# A nanobody interface on a glyoxalase superfamily protein

The target is a Pseudomonadota protein, or possibly one domain of it, from the glyoxalase/bleomycin resistance protein/dioxygenase superfamily.

Target sequence: MHFTIREIDHVVIRCADLDTMVRFYGAALGCPIEKEQRDLGLVQLRAGRSLIDLLAVGAKIDRPDSGAPGAGRNMDHLCVRVEPFDPAALRKHLTENGARIGEEADRYGAEGFGPSLYLFDPEGNMIELKGPPDA

Starting binder, a 119-residue nanobody: EVQLQESGGGLVQAGGSLRLSCAASGRTSSTYAMGWFRQAPGKEREFVAEIFLIVGTTYYADSVKGRFTISRDNAKNTVYLQMNSLKPEDTAVYYCAALSLSDIFKWYWGQGTQVTVSS

The target's site combines helical residues such as Thr20, Arg23 and Phe24, strand residues including Arg100 and Phe120, and loops bearing Pro69, Gly98 and Pro122. Residues are numbered sequentially along each chain, without an antibody numbering scheme. All structures and binding effects described here are predicted, and none is measured. Each design adds one mutation to the best design so far and is compared with it.

## Contacts around target Pro122

The first design has leucine in place of binder Phe52, a CDR2 residue lying against target Phe120, Pro122, Glu123 and Gly124. The predicted verdict is a severely impaired binder. No reliable binding arrangement emerges, which suggests that hydrophobicity alone cannot replace a broad, flat ring here.

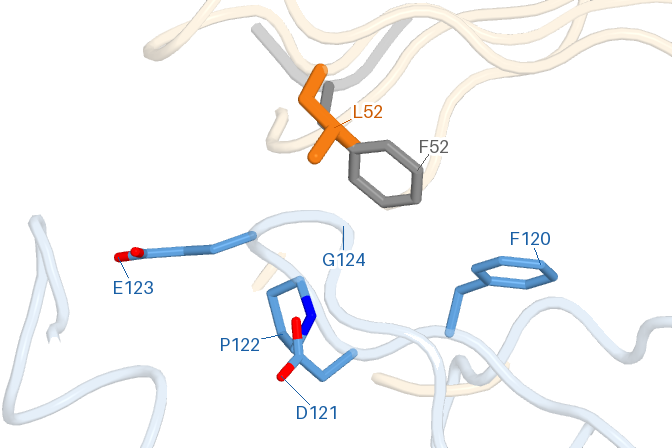
Leucine in place of Phe52, laid onto the earlier pose beside target Phe120 through Gly124, with the old side chain gray, the new one orange and target residues blue. Here and below, any dashes link polar atoms that lie close in one sampled model; the description keeps to bonds found in a majority of the models.

The next design puts proline in place of binder Leu99, which reaches from CDR3 to target Gly98 and Pro122. Predicted affinity is far lower than for the best design so far. The complex cannot be modelled with confidence. Proline has less reach and restricts the backbone, so it may disturb both the contact and the loop.

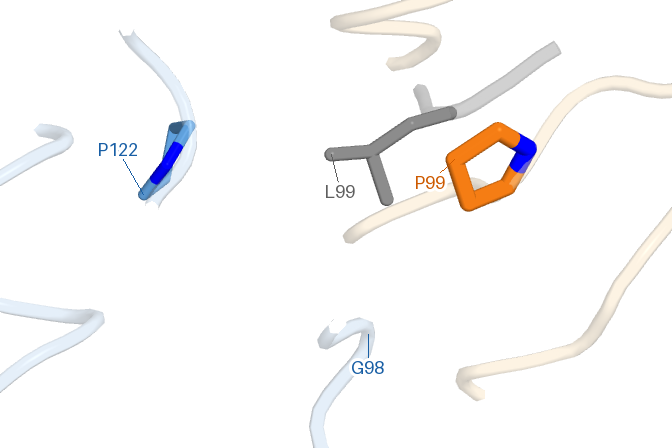
Proline in place of Leu99, with target Gly98 and Pro122.

## CDR2 beside target Pro69

Threonine in place of binder Val55 alters a CDR2 side chain that rests on target Pro69. Computationally, this design binds comparably to the best design so far. Threonine keeps that contact and hydrogen bonds to the backbone of target Glu123, while binder Leu99 loses contact with target Pro122 and binder Trp107 with target Arg100. The gain and losses may offset each other, and valine stays.

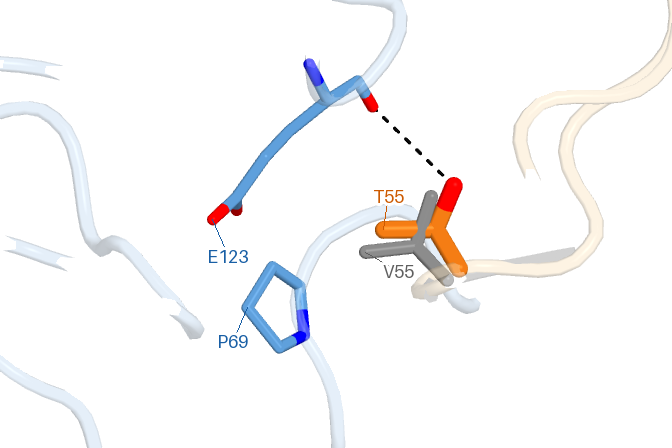
Threonine in place of Val55, with target Pro69 and Glu123.

Glycine in place of binder Val55 removes the side chain facing target Pro69 altogether. It would seem from the prediction that affinity remains about where it was. Glycine only grazes Pro69, binder Ile54 now meets target Ala16, and the same Leu99 and Trp107 contacts disappear. Valine is kept, although its side chain apparently contributes little.

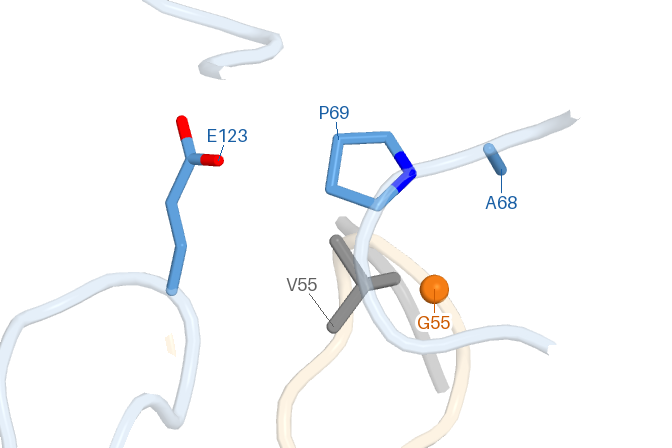
Glycine in place of Val55, with target Ala68, Pro69 and Glu123.

## The Pro122 loop and neighboring helices

Arginine in place of binder Phe52 brings a positive charge to the ring's position against target Phe120 and Pro122 through Gly124. The computed verdict is a much weaker binder. Its placement on the target is uncertain. Although target Glu123 is nearby, a flexible, charged chain is probably a poor substitute for aromatic packing.

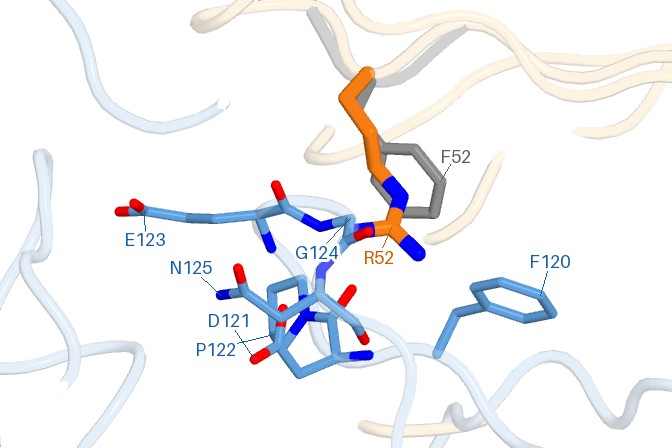
Arginine in place of Phe52, laid onto the earlier pose beside target Phe120 through Asn125.

Another design has asparagine in place of binder Phe105, the CDR3 residue that bridges target Thr20, Arg23, Phe24 and Pro122. Against the best design so far, its predicted affinity is lower. The binder shifts, bringing asparagine against target Thr95 and Glu96. Binder Tyr32 gives up its hydrogen bonds to target Asp17 and Thr20 for one to the backbone of target Gly98. A small polar amide likely cannot anchor CDR3 as the ring does.

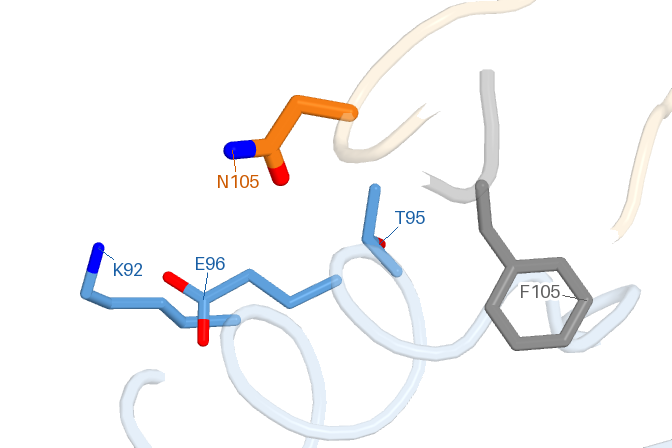
Asparagine in place of Phe105, with the old binder laid onto the new pose near target Lys92, Thr95 and Glu96.

Histidine in place of binder Leu99 presents a polar ring where leucine touches target Gly98 and Pro122. In the computation, this design compares very unfavorably with the best design so far. It yields no dependable model of the complex. Together with proline, it suggests that the position needs leucine's particular nonpolar shape.

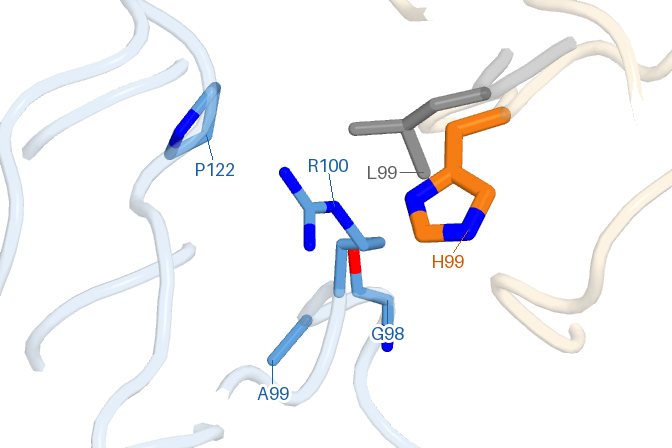
Histidine in place of Leu99, with target Gly98, Ala99, Arg100 and Pro122.

## The strands bearing target Arg100 and Phe120

Phenylalanine in place of binder Glu50 changes a CDR2 residue that lies against target Arg100 and forms a salt bridge with it. The mutation appears to leave predicted affinity far lower. No convincing bound orientation is found. Binder framework residues Phe37 and Phe47 already flank this arginine, and a further ring would probably enclose its charge without balancing it.

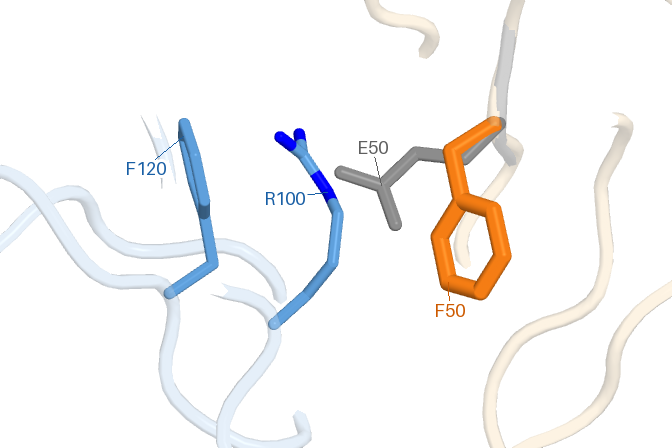
Phenylalanine in place of Glu50, laid onto the earlier pose near target Arg100 and Phe120.

Glycine in place of binder Phe52 removes the ring covering target Phe120 and the Pro122 loop. The modelled verdict is a greatly impaired binder. Its position on the target is unresolved. The leucine, arginine and glycine results all fit a need for the ring's flat packing surface.

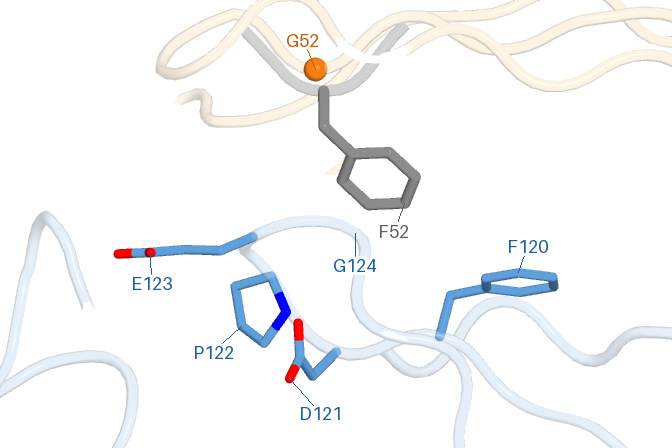
Glycine in place of Phe52, laid onto the earlier pose beside target Phe120 through Gly124.

The following design has glutamine in place of binder Trp107, a CDR3 residue that contacts target Gly98 and Arg100 and hydrogen bonds to the Gly98 backbone. Its computed affinity falls far below that of the best design so far. No trustworthy complex results. Glutamine can also donate a hydrogen bond, so the indole's size and rigid positioning are probably what is missed.

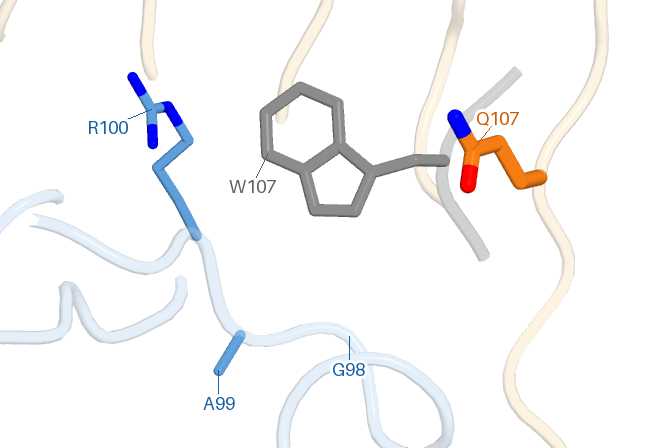
Glutamine in place of Trp107, with target Gly98, Ala99 and Arg100.

Leucine in place of binder Glu50 sets a similarly sized, uncharged side chain at the salt bridge to target Arg100. Computationally, this design binds much less favorably than the best design so far. Again, the docking is uncertain. Leucine and phenylalanine differ in bulk but both lack the carboxylate, pointing to lost charge pairing as the common cause.

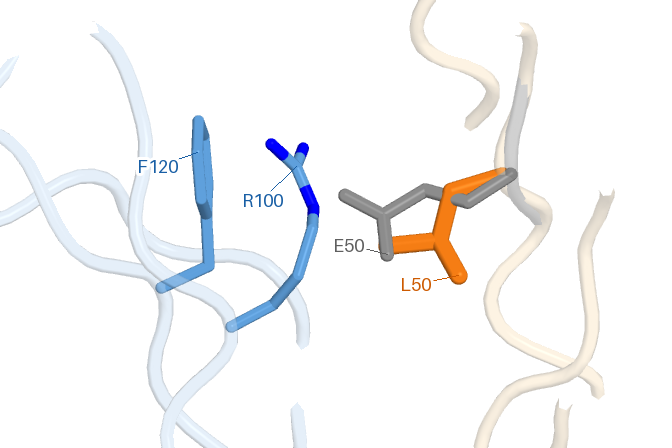
Leucine in place of Glu50, laid onto the earlier pose near target Arg100 and Phe120.

## CDR3 on the Thr20–Phe24 helix

Valine in place of binder Leu101 shortens a CDR3 side chain that leans on target Arg23. It would seem that this raises predicted affinity. Valine contacts target Thr20 instead, and the backbone of binder Ser102 gains a hydrogen bond to target Arg23. The shorter side chain may let the arginine approach the loop's backbone. This becomes the best design so far, and Val101 is carried forward.

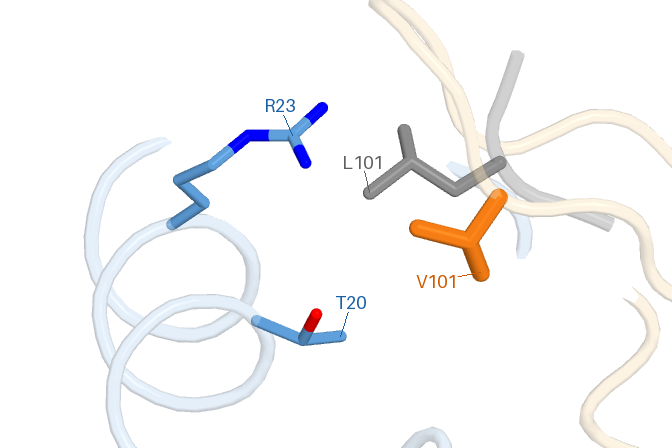
Valine in place of Leu101, with target Thr20 and Arg23.

Leucine in place of binder Phe105 puts an aliphatic group where the ring meets target Thr20, Arg23, Phe24 and Pro122. The predicted verdict is an impaired binder. Of those contacts, leucine retains only Pro122. Binder Val101 also leaves target Thr20, and the backbones of binder Ser102 and Asp103 lose their hydrogen bonds to target Arg23. The ring seems to hold this whole stretch against the helix.

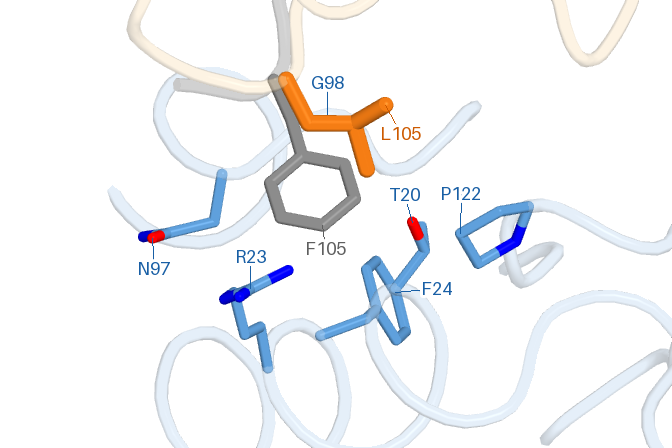
Leucine in place of Phe105, with target Thr20, Arg23, Phe24, Asn97, Gly98 and Pro122.

## CDR2 beside target Phe120

Glutamate in place of binder Tyr59 changes a CDR2 residue that touches target Phe120 and Gly124 and hydrogen bonds to target Arg73 and the Gly124 backbone. Predicted affinity is higher than for the best design so far. Glutamate keeps only the Phe120 contact, while binder Thr57 now meets target Gly70 and binder Phe105 reaches target Asn97. These contacts do not clearly explain the gain. A negative charge might suit the vicinity of target Arg73 and Arg100, but it forms no salt bridge in the model. Glu59 joins Val101 in the best design so far.

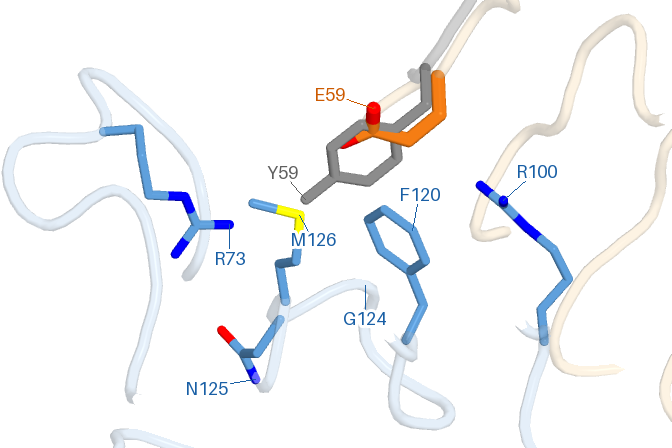
Glutamate in place of Tyr59, with target Arg73, Arg100, Phe120 and Gly124 through Met126.

## CDR3 between target Phe24 and Pro122

Isoleucine in place of binder Phe105 alters a side chain now touching target Thr20, Arg23, Phe24, Asn97 and Pro122. Computationally, this design compares unfavorably with the best design so far. Isoleucine holds only Arg23 and Phe24, although binder Ile54 gains contact with target Glu123. The branched side chain appears too compact to span from helix to loop.

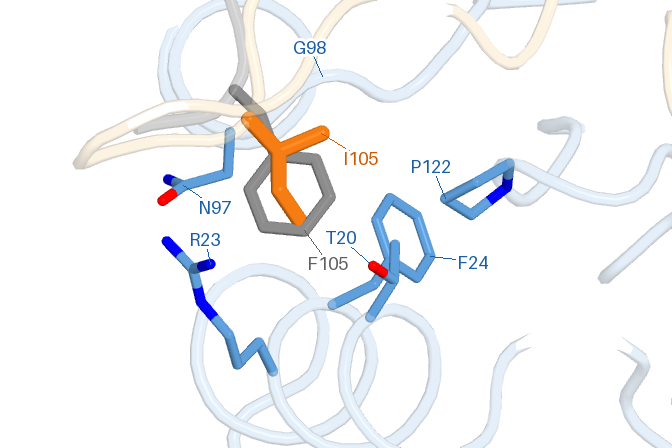
Isoleucine in place of Phe105, with target Thr20, Arg23, Phe24, Asn97, Gly98 and Pro122.

Leucine in place of binder Phe105 returns, this time alongside Glu59, at the same patch between the target's helices and Pro122. The mutation appears to leave predicted affinity lower. Leucine touches target Thr20, Phe24 and Pro122 but misses Arg23 and Asn97. Elsewhere, binder Trp107 gains a hydrogen bond to the backbone of target Ala99, while binder Val101 and Thr57 lose their contacts, among other changes. Once more, a smaller side chain seems unable to cover the ring's full patch, and phenylalanine stays.

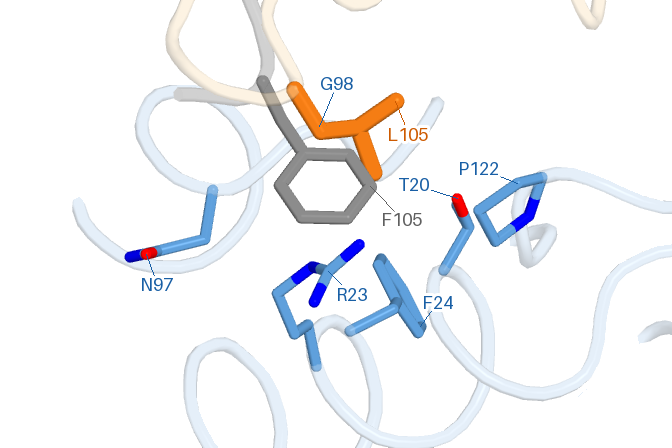
Leucine in place of Phe105 in the Glu59 design, with target Thr20, Arg23, Phe24, Asn97, Gly98 and Pro122.

## The interface as a whole

The best design overall has valine in place of Leu101 and glutamate in place of Tyr59. It is predicted to bind far better than the starting nanobody, and its interface is modelled with confidence.

Final sequence: EVQLQESGGGLVQAGGSLRLSCAASGRTSSTYAMGWFRQAPGKEREFVAEIFLIVGTTEYADSVKGRFTISRDNAKNTVYLQMNSLKPEDTAVYYCAALSVSDIFKWYWGQGTQVTVSS

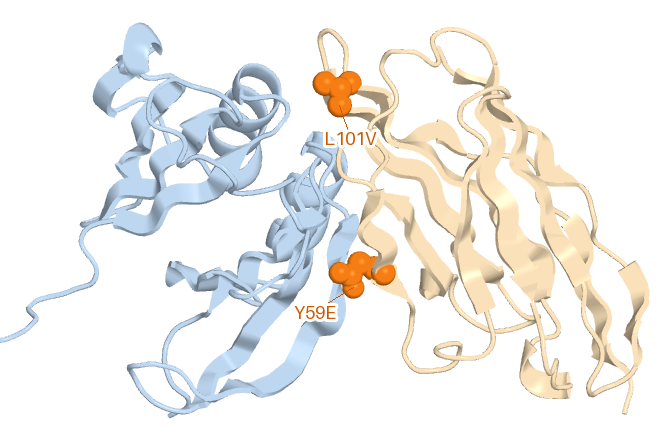
The final complex, with the target pale blue, the binder pale orange and the side chains that differ from the start as orange spheres.

The predictions favor a binder that pairs Glu50 with target Arg100 and keeps large aromatic side chains at the main contacts: Phe52 over target Phe120 and the Pro122 loop, Phe105 between the target's helices and Pro122, and Trp107 against target Gly98 and Arg100. They also favor leucine at binder position 99, the shorter valine at 101 and glutamate over tyrosine at 59. Binder position 55 tolerates valine, threonine or glycine. Binder Tyr32, Phe37 and Phe47 contact the target, but their importance is untested. The mutations to avoid, according to the predictions, are those that remove the charge at binder position 50, put proline or histidine at 99, or trade the rings at 52, 105 or 107 for nonaromatic side chains.